The target was a DUF1488 domain-containing protein from Paraburkholderia.

Target sequence: MSSHLLIWAAVSHNSDGVVFQVRIAHGLQRFYVSRRVLEDVFDLERRASDARQLELFYQSLERIQVRASKKRSIASSDTVALLTTDFIPSGKKDSRSDLHTAARSAM

Starting nanobody, numbered sequentially along the chain: QVQLVESGGGLVQAGGSLRLSCAASGFISNISLMAWYRQAPGKEREWVAAIFRSTNSTKYADSVKGRFTISRDNAKNTVYLQMNSLKPEDTAVYYCYVYVGDEYWGQGTQVTVSA

Predicted starting complex, target first:
Amino acid sequence: MSSHLLIWAAVSHNSDGVVFQVRIAHGLQRFYVSRRVLEDVFDLERRASDARQLELFYQSLERIQVRASKKRSIASSDTVALLTTDFIPSGKKDSRSDLHTAARSAM
Amino acid sequence: QVQLVESGGGLVQAGGSLRLSCAASGFISNISLMAWYRQAPGKEREWVAAIFRSTNSTKYADSVKGRFTISRDNAKNTVYLQMNSLKPEDTAVYYCYVYVGDEYWGQGTQVTVSA
């Protein structure tokens, strides 16, 4: 589970995705999910309105925050883009193993 | 509650081809991501290829680009991995992966490529 707290989210000025800010252990971090990522990963329909982009973002927030928590900016003022590939797990077994990981590791 | 069954593994000579299949069953509405991973002896499991449902967008690990092709049959909830120009380095257990609100993994199918 992500421990990040969503502070705000808004559609980008050019209607090309959602910019959002979360509280993290070291302060605040901005992220960006483009329209293309919303289409590829989250099934956003073509020509979706700003309202629809934001609606889908909130419907998918838990998954987006899990992936965002694994991708940090070195510079605190940077906006971190979440790419399509960020929603593909690496496959490595997590050293922070849990019941979830153990169940899936059945050989 | 999703069950994944891989098939199509086996022994093949270098330069040969093999096609893996993974059928998803159970509570499988809204599969958004299907992927293949592999784990060679003594190595960590690594991602190989992925396909996204709505756009059929595909992504590949650098080591397999141009040789492997992922595809899916949405009506059958089945993902395929066509593996061409196989090398001994491709020897591994191949695992199917799907995302349907949570992560699900198959049991794996062995692929062995002899020199």

All structures and effects on binding described here were computed rather than measured, and may be mistaken.

## Variant 1: F52L+T55D

F52L+T55D was predicted to be highly damaging, and the complex could not be modelled reliably. In the starting binder's CDR2, F52 lay against the target's D40, V41, T84 and I88, while T55 touched E39 and hydrogen-bonded to D40. Leucine may have covered too little of this surface, and aspartate may have been repelled by the two acidic residues.

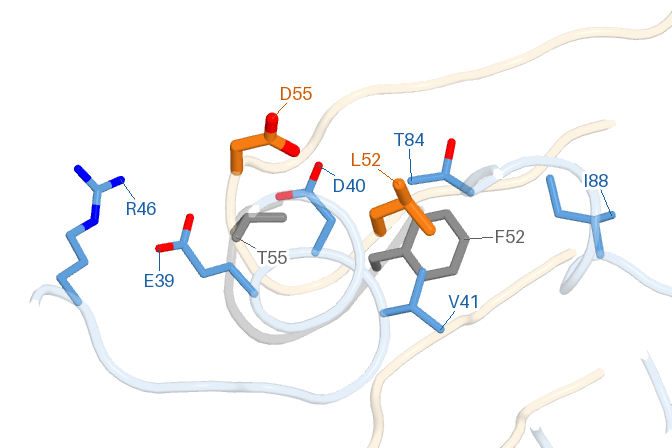
F52L+T55D near target D40, V41, T84 and I88, with old side chains gray, new ones orange and target residues blue. Here and below, any dashes link polar atoms that lie close in one sampled model; a bond that most other predictions lack is treated as absent in the text.

## Variant 2: A50L+S54N

With A50L+S54N, predicted binding was much weaker, and no dependable binding mode emerged. In CDR2, A50 had touched the target's I88, and S54 had hydrogen-bonded to the target's D43 and E39 backbone. Both replacements were larger, so crowding at either site was plausible.

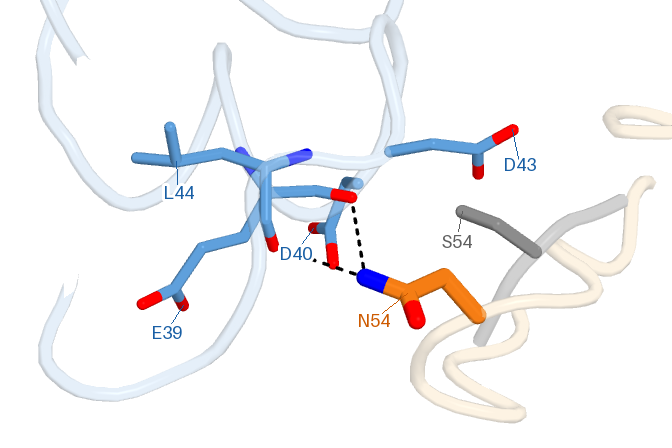
S54N beside target E39, D40, D43 and L44.

## Variant 3: F52Y+S54M

F52Y+S54M was predicted to bind more weakly than the start, and its placement was uncertain. Tyrosine kept the ring but added a hydroxyl, perhaps unwelcome near the target's V41 and I88. Methionine put a long chain where serine had fitted against the target's D43.

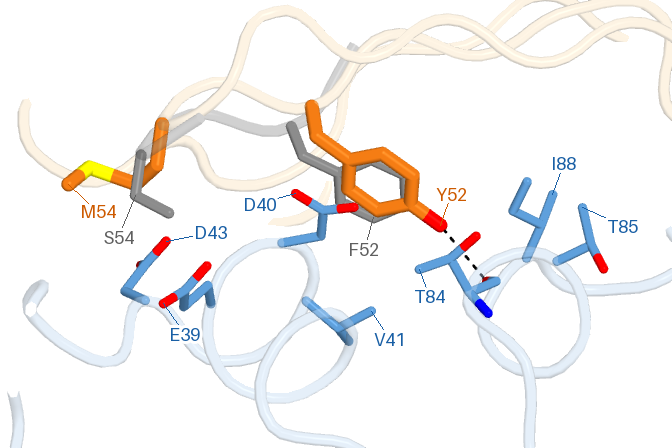
F52Y+S54M with target D40, V41, D43 and I88.

## Variant 4: S54A+Y97L

Predicted affinity rose with S54A+Y97L, which became the best design so far. A54 gave up serine's hydrogen bonds but stayed against the target's D43, so those bonds appeared dispensable. In CDR3, L97 kept tyrosine's contact with the target's P89, and the binder's E103 and W105 newly reached P89 and G91, respectively. The smaller leucine may have let that target loop settle closer, though neither substitution was tested alone.

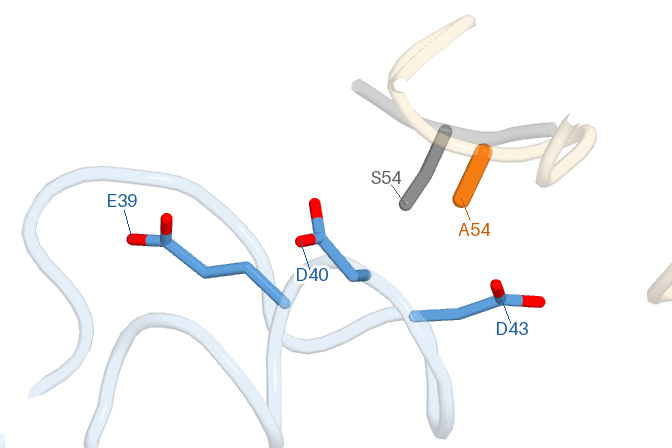
S54A beside target E39, D40 and D43.

## Variant 5: Y99D+E103Q

Y99D+E103Q was predicted to be tolerated, with no clear gain, and was not kept. In CDR3, Y99 had rested against the target's R63, whereas D99 only grazed P89 and formed no salt bridge. Q103 preserved the contact with target P89, which the binder's L33 also reached, while T55 lost its packing against target D40. These small changes may have balanced out.

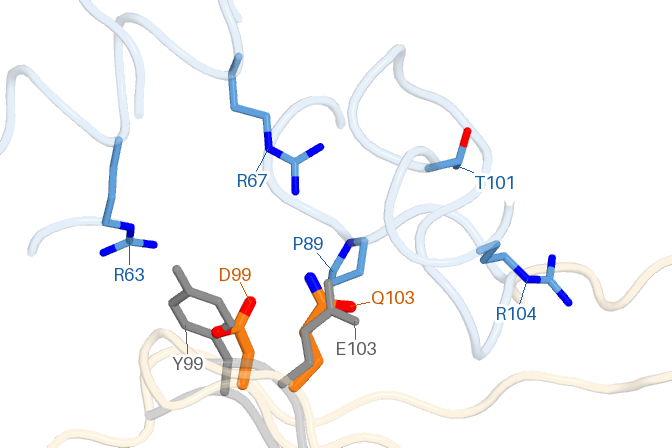
Y99D+E103Q with target R63, R67 and P89.

## Variant 6: A54L+D102N

For A54L+D102N, predicted binding was weaker than for variant 4. L54 touched the target's D43 as alanine had, and CDR3 position 102 had no stable contact before or after. The contacts did not explain the decline, although extra hydrophobic bulk beside a carboxylate may have been unfavorable.

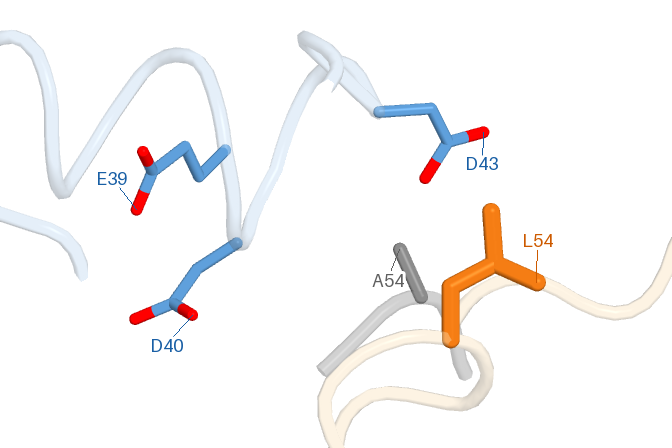
A54L beside target E39, D40 and D43.

## Variant 7: F52I+A54G

Predicted affinity fell sharply with F52I+A54G, leaving no trustworthy model of the complex. Branched isoleucine may have been unable to span the target's D40, V41, T84 and I88 as the flat ring did. Glycine removed the methyl group against target D43 and could have loosened CDR2.

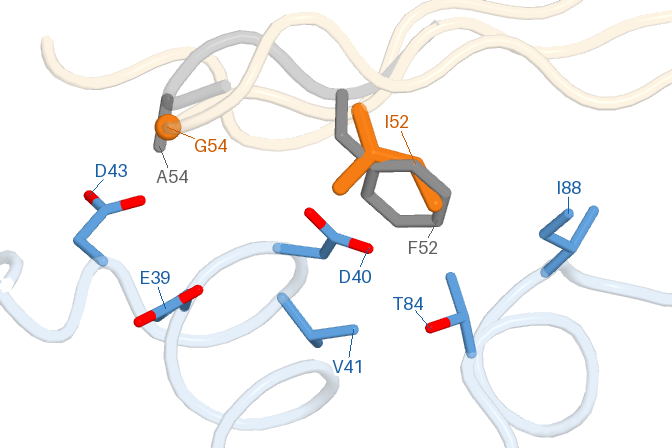
F52I+A54G laid onto the earlier design's pose, with target V41, D43, T84 and I88.

## Variant 8: A54R+E103W

A54R+E103W was predicted to be damaging. R54 formed a salt bridge with the target's D43, and W103 retained glutamate's contact with P89, but the binder shifted and its K59 lost touch with target I88. Accommodating the two large side chains may have cost more than the charge pair returned.

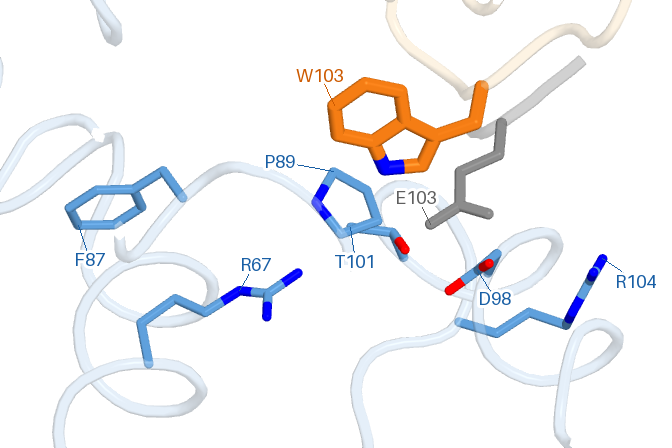
E103W with target R67, F87, P89 and D98.

## Variant 9: F52R+K59L

With F52R+K59L, predicted binding was far weaker, and the binder could not be placed with confidence. Arginine brought a charge to the ring's partly hydrophobic site at the target's V41 and I88. Leucine shortened CDR2 residue 59, which had lain along the target's T84, T85 and I88. Either change could have been responsible.

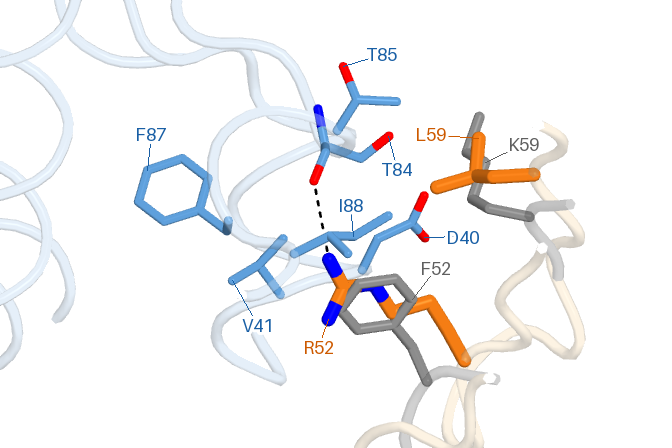
F52R+K59L with target V41, T84, T85 and I88.

## Variant 10: S57L+Y104W

S57L+Y104W was predicted to bind more tightly and replaced variant 4 as the best design so far. In CDR2, S57 had only brushed the target's R36 and D40, whereas L57 lay against D40 and T84. In CDR3, Y104 had lacked a stable contact, but W104 met the target's H100 and A102. The binder's V2, Q3 and L4 also engaged target A102 and A103, including a hydrogen bond between backbones. Both substitutions added contact surface, so either may have helped.

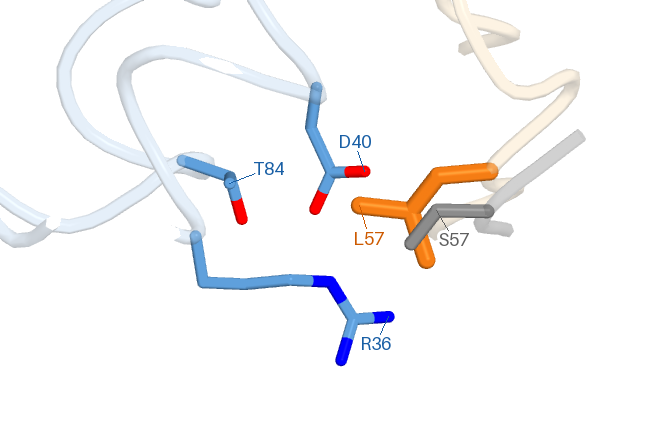
S57L with target R36, D40 and T84.

## Variant 11: R53F+D102G

R53F+D102G was predicted to be advantageous and was carried forward as the best design so far. The binder lost R53's salt bridge from CDR2 to the target's D43 and D102's hydrogen bond to the target's H100, and neither new residue made a lasting contact. However, S32 in CDR1 gained a hydrogen bond to the backbone of target V41. The benefit may have been indirect, through the way the loops settled.

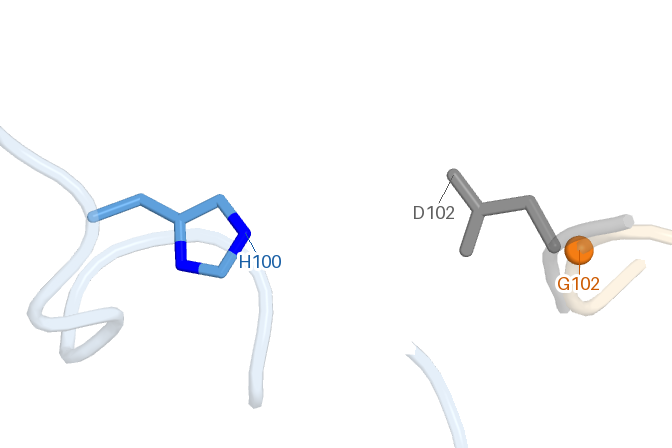
D102G with target H100.

## Variant 12: L33I+F52I

Predicted affinity dropped steeply with L33I+F52I, and no reliable pose was found. In CDR1, L33 had touched the target's P89, while F52 had covered V41, T84 and I88. Both sites stayed hydrophobic, which suggested that side-chain shape mattered in at least one of them.

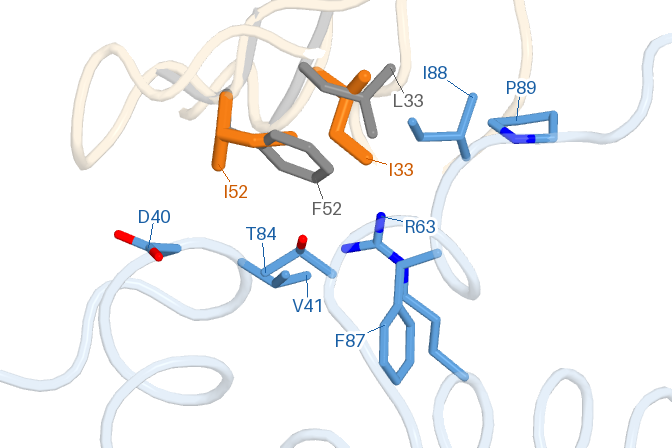
L33I+F52I laid onto the earlier design's pose, with target V41, T84, I88 and P89.

## Variant 13: K59A+Y99Q

K59A+Y99Q was predicted to bind much more weakly. Q99 hydrogen-bonded to the target's R63, where tyrosine had packed, but A59 lost lysine's contact with target T85 and scarcely reached I88. The binder's S32 also lost its bond to target V41, and F52 left target T84. Because replacing Y99 had been tolerated in variant 5, suspicion fell more on K59A, although the background differed.

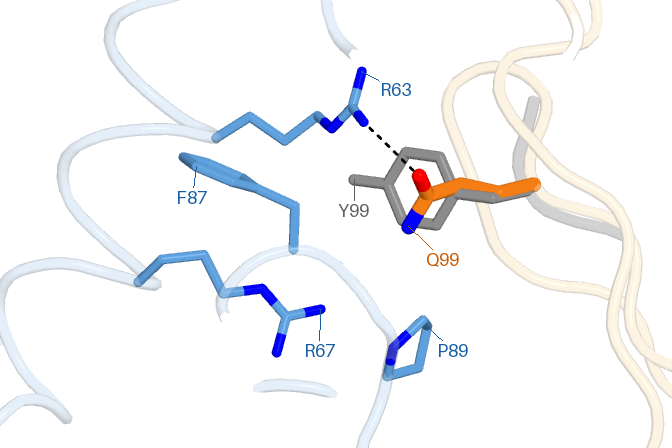
Y99Q with target R63, R67, F87 and P89, with the old binder laid onto the new pose.

## Variant 14: F52Y+Y99G

For F52Y+Y99G, predicted binding was far weaker, and the binder adopted a different pose. Residue 52 left the target's V41, T84 and I88 for L6 and L61, hydrogen-bonding to the L6 backbone. G99 lost target R63 and only skimmed I7. Altering both aromatic residues apparently destabilized the original arrangement.

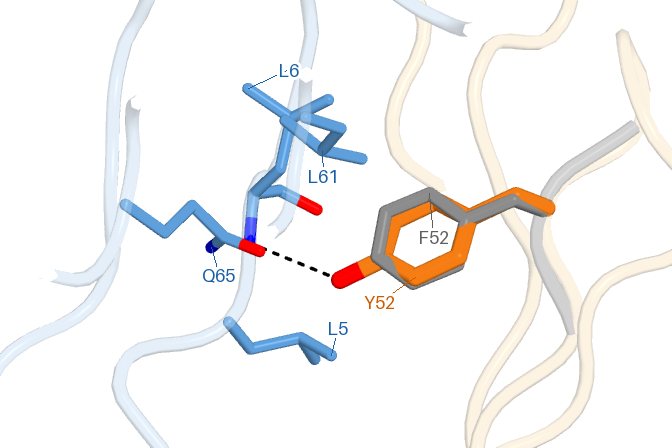
F52Y with target L5, L6, L61 and Q65, with the old binder laid onto the new pose.

## Variant 15: S32T+L33F

S32T+L33F was predicted to be severely damaging. T32 kept serine's hydrogen bond to the target's R63 but lost the one to the V41 backbone, while F33 still met P89. The binder's Y37, E44 and K59 gained contacts with target S90, K92 and T84, respectively, but W105 lost target G91. Added bulk in CDR1 may have disturbed the fit despite the new contacts.

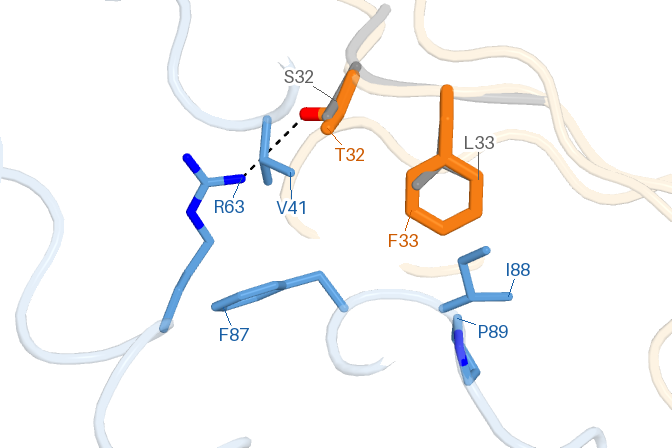
S32T+L33F with target V41, R63 and P89, with the old binder laid onto the new pose.

## Variant 16: L33S+A54G

With L33S+A54G, predicted affinity fell a long way, and the binding mode became uncertain. Serine removed the leucine's hydrophobic surface from the target's P89, and glycine took the methyl away from the target's D43. Either loss could have undermined the interface.

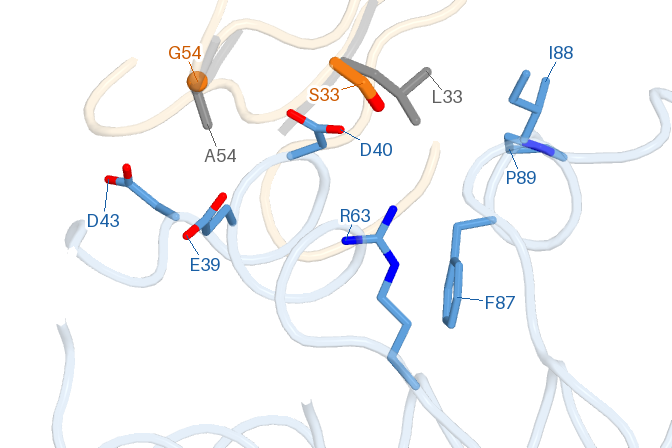
L33S+A54G laid onto the earlier design's pose, with target D43, I88 and P89.

## Variant 17: S32G+A54G

S32G+A54G was predicted to bind far more weakly. G32 lost serine's hydrogen bonds to the target's V41 and R63, and G54 lay only loosely near the target's E39, D40 and D43. Besides shedding contacts, the glycines may have made both loops too flexible.

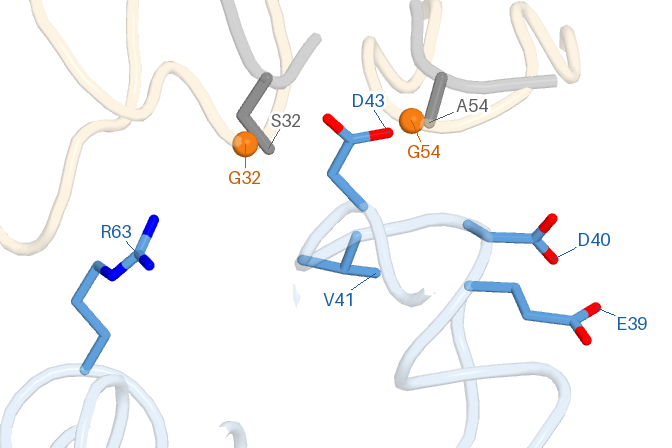
S32G+A54G with target E39, D40, V41, D43 and R63.

## Variant 18: F52I+L57F

Predicted binding was much weaker with F52I+L57F, which gave no credible pose. F52 and L57 had both touched the target's T84, with F52 also reaching V41 and I88, and L57 reaching D40. An aromatic ring at 57 apparently could not make up for losing the one at 52, and may itself have been too large.

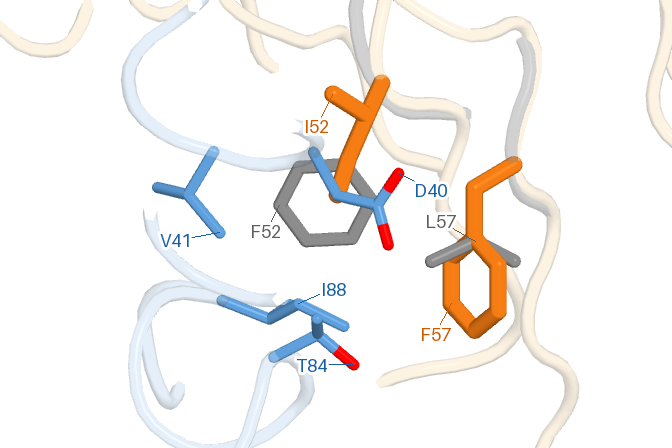
F52I+L57F laid onto the earlier design's pose, with target D40, V41, T84 and I88.

## The resulting design

Variant 11 was the best overall and was predicted to bind far more tightly than the start. It carried R53F+S54A+S57L+Y97L+D102G+Y104W.

Final sequence: QVQLVESGGGLVQAGGSLRLSCAASGFISNISLMAWYRQAPGKEREWVAAIFFATNLTKYADSVKGRFTISRDNAKNTVYLQMNSLKPEDTAVYYCLVYVGGEWWGQGTQVTVSA

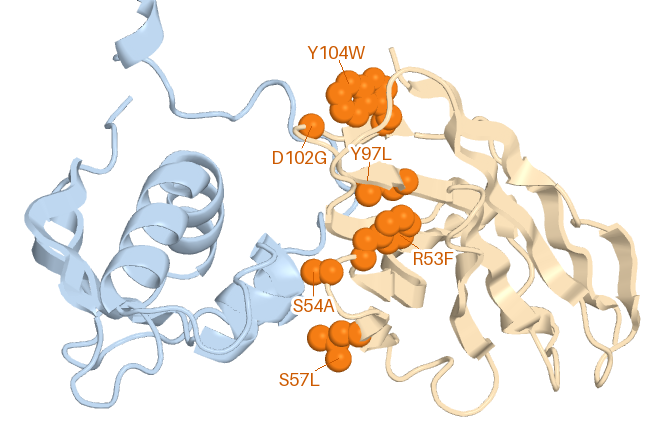
The final complex, with the target pale blue, the binder pale orange and side chains that differ from the start as orange spheres.

## What the predictions favored

The predictions favored hydrophobic cover for the target's I88 and P89. The binder's W47, A50 and F52 met I88, while L33, Y37, L97 and E103 surrounded P89. Framework residues Y37 and R45 hydrogen-bonded to the backbone of target P89 and G91, and W105 lay against G91. Phenylalanine at 52, which also reached target V41 and T84, looked especially worth keeping: every variant replacing it had weaker predicted binding, though each carried a second substitution.

Beside the target's acidic D40 and D43, the favored binder had alanine at 54, threonine at 55 to hydrogen-bond to D40, and leucine at 57 bridging D40 and T84. It also kept serine at 32 for hydrogen bonds to the target's V41 backbone and R63, and a long lysine at 59 against target T85.

Binder positions 99 and 103 seemed less demanding, and E103 remained near the like-charged target D94. F53, G102 and W104 came from favorable pairs but made no steady contact in the final model, so their roles were unclear.

The predictions argued against glycine or anything bulky at binder position 54, changes of size or branching at 32 and 33, and trimming K59. Charge pairing with target D43 was a poor guide, since predicted affinity fell in the variant that gained a salt bridge there and rose in the one that lost one.